# Mutations in a helical minibinder against gluconate 5-dehydrogenase

This site on gluconate 5-dehydrogenase posed a mixed chemical problem. Aspartates and an arginine lay among aliphatic side chains and loop backbone, so a binder had to cover nonpolar surface while accommodating charged and polar groups that are costly to remove from water.

Target sequence: MTTATVNENGAFGLKGRRALVTGSTGGLGLALAQALSRAGCDVMLSGLEASAKVQPQIDSIRLESDSIVAYRQADLSSIDGVNALVDATAKQLSGVDILVNNAVVRHFGPIADLSPENWEHGLAVNLSAAFYSTRRVLPAMRQNGFGRIFNMVSVYGLRGTPDRVGYVTAKAALIGLTRAVALENLDYDITCHALCPGSVLTPGTEERVEAMVAEGLDRAAAERRFLEGKQPSGRFVSTSSVADLLVFLCGPVAQDMTGSLLPVEGGWLAS

Starting binder, 80 residues: MSSEEVDEIRERFEEVKERYESNGDGNSDINSELLEELKEMLKRLVEYLASGGQDDEEVKDLLEEVIDLLDAVIERKRSN

The two are predicted to dock like this:
Amino acid sequence: MTTATVNENGAFGLKGRRALVTGSTGGLGLALAQALSRAGCDVMLSGLEASAKVQPQIDSIRLESDSIVAYRQADLSSIDGVNALVDATAKQLSGVDILVNNAVVRHFGPIADLSPENWEHGLAVNLSAAFYSTRRVLPAMRQNGFGRIFNMVSVYGLRGTPDRVGYVTAKAALIGLTRAVALENLDYDITCHALCPGSVLTPGTEERVEAMVAEGLDRAAAERRFLEGKQPSGRFVSTSSVADLLVFLCGPVAQDMTGSLLPVEGGWLAS
Amino acid sequence: MSSEEVDEIRERFEEVKERYESNGDGNSDINSELLEELKEMLKRLVEYLASGGQDDEEVKDLLEEVIDLLDAVIERKRSN
């Protein structure tokens, strides 16, 4: 049994590590950034929003933290946007140890109605951005002897669903990226994982559930109705569950866990 | 928060900044004091902006300055 002891990097070895979390102005990404900050990381958050719009979320984390909390507006649909974000992070935090590729865009509708422009845009943000950011951080991670890379996939990287062809394709492709990057870095303390949440409780899903409660369902019934055909647990996956797993995987005891596909999905994939 | 309260925070910030600049040796007790004072200023400014002060450019500018110095104190504290 490995004893969990405090070392020079704190519990789980994260004090002073520098993290970039893309797509982190709300929902799961914000929760991941908050958990990394609480674990002692300096954290760069990022999103499409101007700083002023997300200042309350960023400052809320900053007030709880003894580490640097920063924000950078970035459009990740191009290599230039991704490189600028990574470079600004490395400059402002003096490096990048932990990369969480969480930025996402969704285009809904049957394949016949998906424009080629939206197909390419979805691939750019949901897939290529992770390639560009990973490619950009790896040389320094190798030189420093440490790295933790997470690609936020989804149950829909493993199962299909109608009306999301671009999303499903990109999320499946991230599994390949994860495996290739992991296998290329086995000589280093650098790991790469695909985290695959089911339906996660976020402000957006909360709002939809609350609408059902306003129509007369109790909360548990509203959640079960929302989750019909999804996770058999009948409960949303909490953002803290996904975040705590990610923080654990950043630690030194997780060095031999790499290239994994890691579902957190309430039994969805077992059914 | 009134304009007098904003002026008071600005004045305190300038005092904290001078103490930071005078603490080039990185005394850890002073750094901890500066960190706590800057977090209290941050809290007050954030609460003001959240309560409807979103258009106050002086407060936004002061908030940026507080955050910049807060980050500098955090970095200095790490070297001690």

The binder approached with its second and third helices, which lay against a target helix (D59, R62, L63), the following loop (S65 to I68) and D42 on a target strand. Each trial was compared with the reference, the best design up to that point. All structures and binding outcomes were computational estimates, and none was measured.

## Trial 1: I to Y at position 74 and R to F at position 78

These mutations greatly weakened predicted binding. In the third helix of the reference, I74 rested against target D66, S67 and I68, while R78 formed a salt bridge with target D42. The variant could not be placed reliably, so its contacts were unknown. Lost charge or aromatic bulk may have been responsible, and the starting design remained the reference.

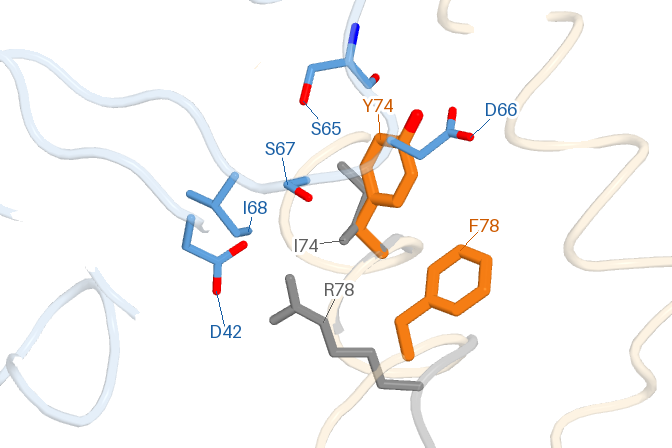
I to Y at position 74 and R to F at position 78, overlaid on the earlier pose, with old side chains gray, new ones orange and target D42 and S65 to I68 blue. These views use one predicted model apiece and draw its polar contacts as dashes; the text goes by what most predictions agree on, which may be fewer bonds.

## Trial 2: L to N at position 63 and I to V at position 74

This variant was predicted to bind worse and was dropped. Binder L63, in the third helix, had grazed target Q55 and D59, and its replacement hydrogen-bonded to D59. The shorter V74 still met target S67 and I68 but lost D66, and binder L70 lost contact with target R62. Reduced packing may have outweighed the new hydrogen bond, although neither mutation was tested alone.

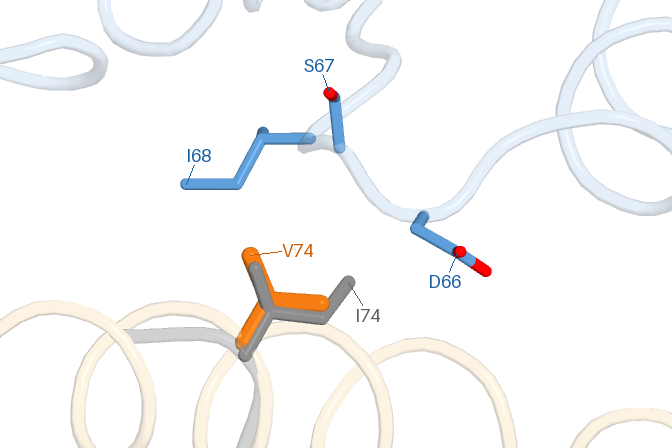
I to V at position 74, with target D66, S67 and I68.

## Trial 3: E to R at position 75

The computed outcome was a more stable complex. Like the glutamate before it, R75 in the third helix lay against target I68, but it also hydrogen-bonded to the backbone of target Q92. Arginine's longer reach and hydrogen-bond donors plausibly explained the gain. This variant became the reference.

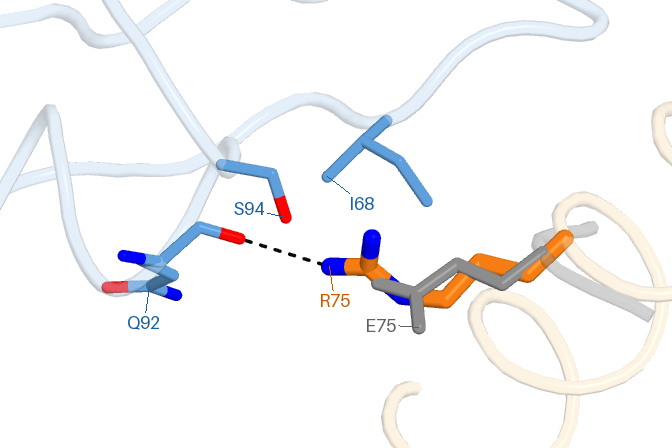
E to R at position 75, with target I68, Q92 and S94.

## Trial 4: E to N at position 64

Set against the reference, this variant was indistinguishable in predicted binding. Neither side chain at this third-helix position made a lasting target contact, which probably explained why removing the charge mattered little. The mutation was not kept.

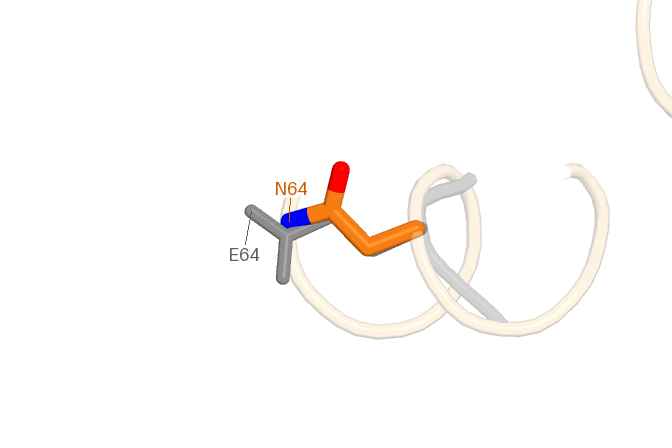
E to N at position 64, with no target residue near enough to draw.

## Trial 5: R to Y at position 78

This mutation likely disfavored complex formation, by a large predicted margin. Tyrosine lacked the charge that had paired R78 with target D42, and no dependable binding arrangement emerged. An aromatic residue here was thus sufficient for a loss like that in trial 1, without any change at position 74. The reference retained R78.

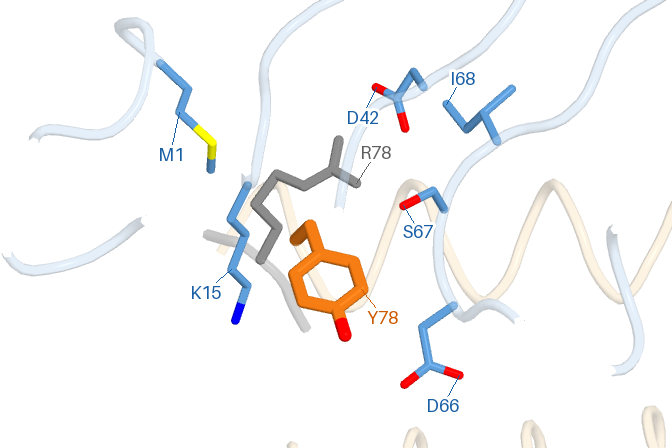
R to Y at position 78, with target residues including D42, D66, S67 and I68.

## Trial 6: L to M at position 49 and I to R at position 67

In the calculations, this pair appeared to boost binding. Position 49, in the second helix, had no persistent target contact before or after. In the third helix, I67 had touched only target R62, whereas R67 lay against target Q55 and R62 and formed a salt bridge with D59. Binder L35 also gained contact with target D66, while binder L63 lost target Q55.

The salt bridge was the likeliest source of the gain, despite the nearby positive charge of target R62, but a contribution from M49 could not be excluded. Both mutations joined R75 in the new reference.

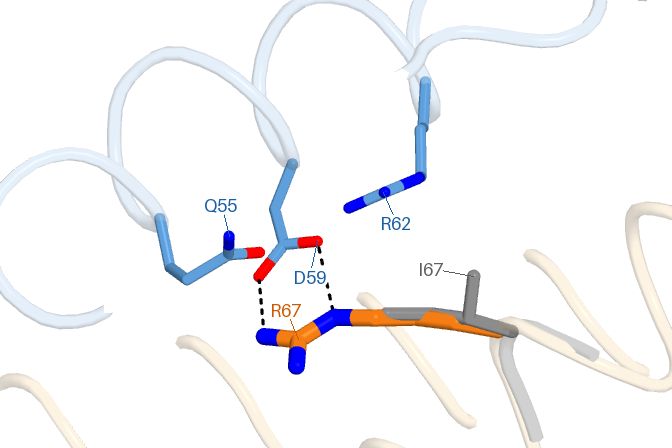
I to R at position 67, with target Q55, D59 and R62.

## Trial 7: E to T at position 58

This mutation left predicted binding essentially as it was. Neither glutamate nor threonine engaged the target consistently from this part of the third helix, and E58 was retained.

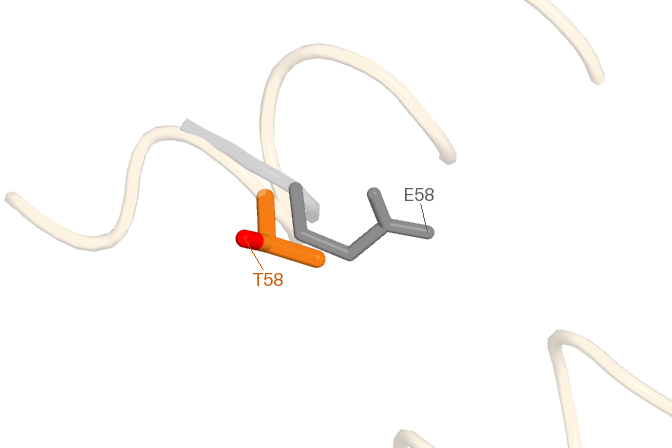
E to T at position 58, with no target residue in drawing range.

## Trial 8: Q to L at position 54

The variant brought no clear gain or loss in modelled binding. This binder loop position had no stable target contact with either residue, so the added hydrophobic surface apparently found nothing to cover. The reference stood.

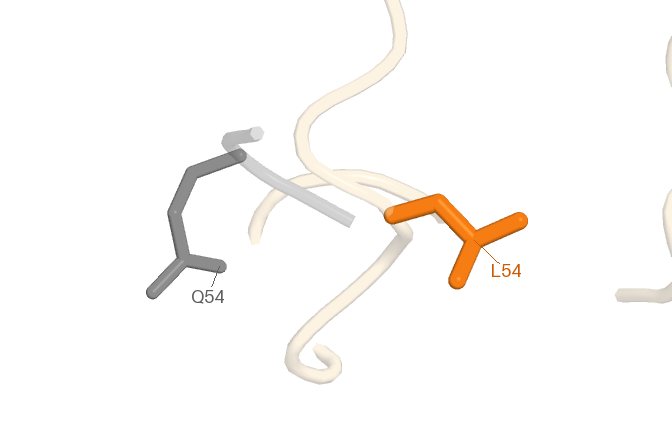
Q to L at position 54, with the old binder overlaid on the new pose and no target residue close enough to show.

## Trial 9: K to R at position 39 and L to I at position 70

Together, these mutations destabilized the predicted complex and were discarded. In the second helix, R39 preserved the lysine's hydrogen bond to the target S65 backbone and its salt bridge with target D66, and it also pressed against D66. However, binder L35 lost its contact with that aspartate, and third-helix position 70 lost its faint contact with target R62. The bulkier arginine may have displaced L35, but this trial did not separate the mutations.

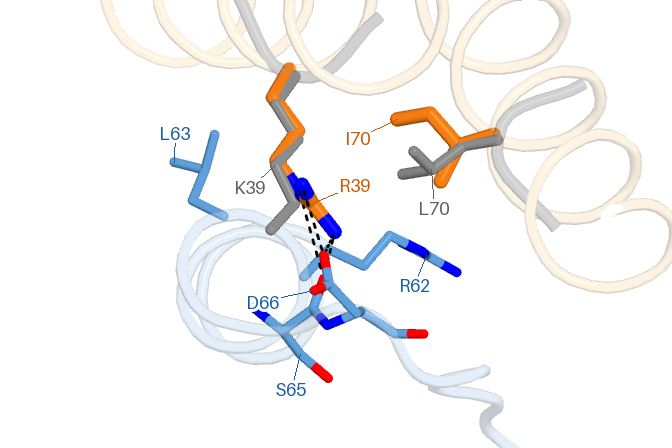
K to R at position 39 and L to I at position 70, with target R62, L63, S65 and D66.

## Trial 10: D to V at position 71 and R to H at position 78

Compared with the reference, predicted binding was inferior. In the third helix, D71 had rested on target I68, whereas V71 only brushed target R62. H78 touched target I68 and hydrogen-bonded to target D42 in place of the salt bridge. Binder K77 gained a salt bridge with target D66, but binder L42 and R67 both lost their packing against target R62. Either that loss or the missing charge pair at D42 could have explained the result, and neither mutation was kept.

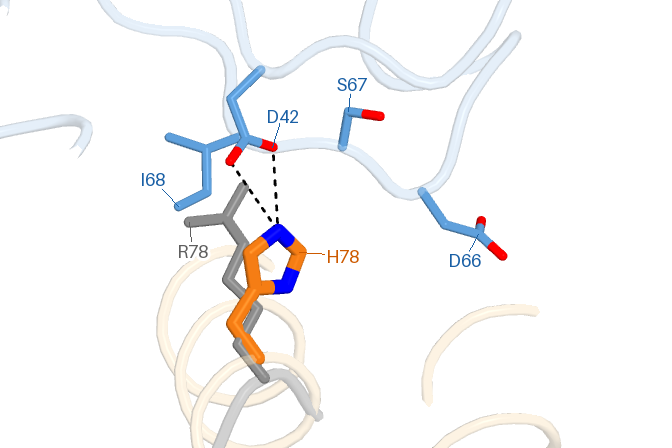
R to H at position 78, with the old binder overlaid on the new pose beside target D42, D66, S67 and I68.

## Trial 11: K to L at position 43

This mutation likely left complex formation unaffected in the model. Both side chains reached target L63 from the second helix, suggesting that lysine's aliphatic stem already supplied what leucine offered. K43 stayed.

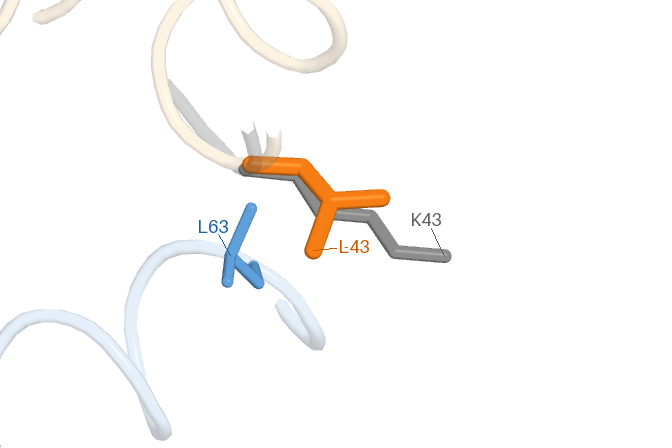
K to L at position 43, with target L63.

## Trial 12: L to I at position 70

Alone, this mutation appeared neutral for computed binding and was not adopted. I70 settled against target R62, which L70 had only skimmed, without evident benefit. The loss in trial 9 therefore probably arose from R39 or from the combination.

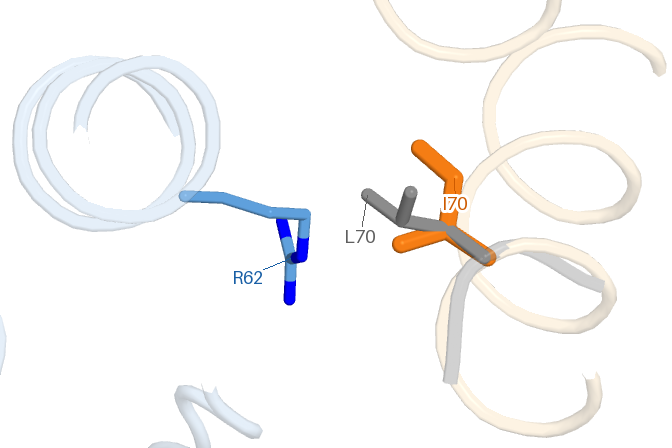
L to I at position 70, with target R62.

## Trial 13: L to I at position 35 and R to V at position 67

The effect of this pair was to weaken predicted binding. In the second helix, I35 lacked the leucine's contact with target D66. V67 still touched target R62 but gave up Q55 and the D59 salt bridge. Binder L63 regained target Q55, while binder I74 lost target D66. The result was consistent with a useful salt bridge at position 67, although poorer coverage of D66 may also have mattered. The reference was unchanged.

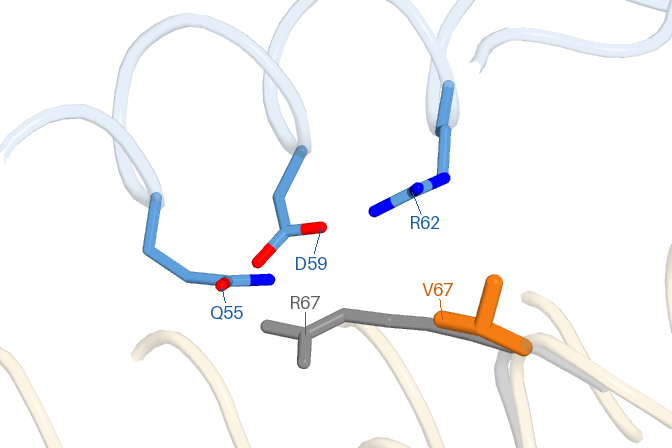
R to V at position 67, with target Q55, D59 and R62.

## Trial 14: R to K at position 78

This variant showed neither gain nor loss in predicted binding, and R78 was retained. Lysine preserved the salt bridge with target D42. Because variants carrying F, Y or H here had all fared worse, positive charge seemed more important than arginine's particular shape.

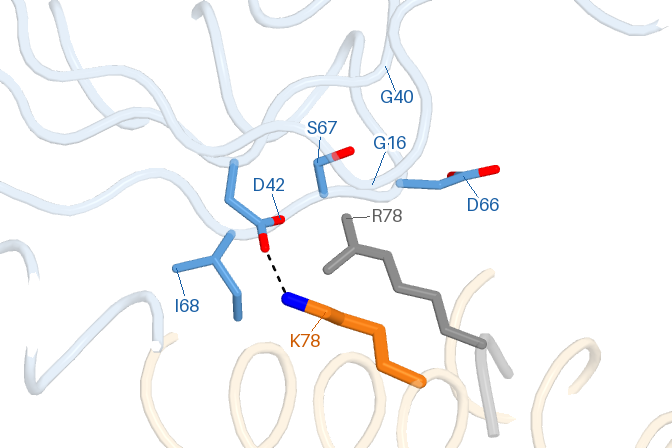
R to K at position 78, with target G16, G40, D42 and D66 to I68.

## The final design and what the target favored

The best design came from trial 6 and was predicted to bind far better than the start. It carried L to M at position 49, I to R at position 67 and E to R at position 75.

Final sequence: MSSEEVDEIRERFEEVKERYESNGDGNSDINSELLEELKEMLKRLVEYMASGGQDDEEVKDLLEEVRDLLDAVIRRKRSN

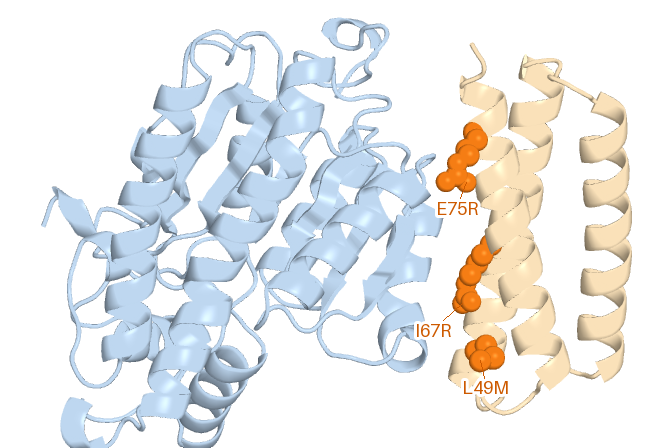
The final complex, with the target pale blue, the binder pale orange and side chains that differ from the start as orange spheres.

The predictions favored long, positively charged binder side chains facing the target's aspartates and backbone: R or K at position 78 for D42, K39 for D66 and S65, R67 for D59, and R75 for Q92. Of the adopted mutations, only R75 was shown to help alone. These residues surrounded a nonpolar layer, with binder L42 and V46 on the target helix and binder L35 and I74 on the target loop.

The mutations tried singly at binder positions 43, 54, 58, 64 and 70 offered no predicted advantage. The predictions argued most strongly against an aromatic residue at position 78. With less certainty, because the evidence came from paired mutations, they also disfavored arginine at position 39, valine at position 67, and replacing I74 with either valine or tyrosine.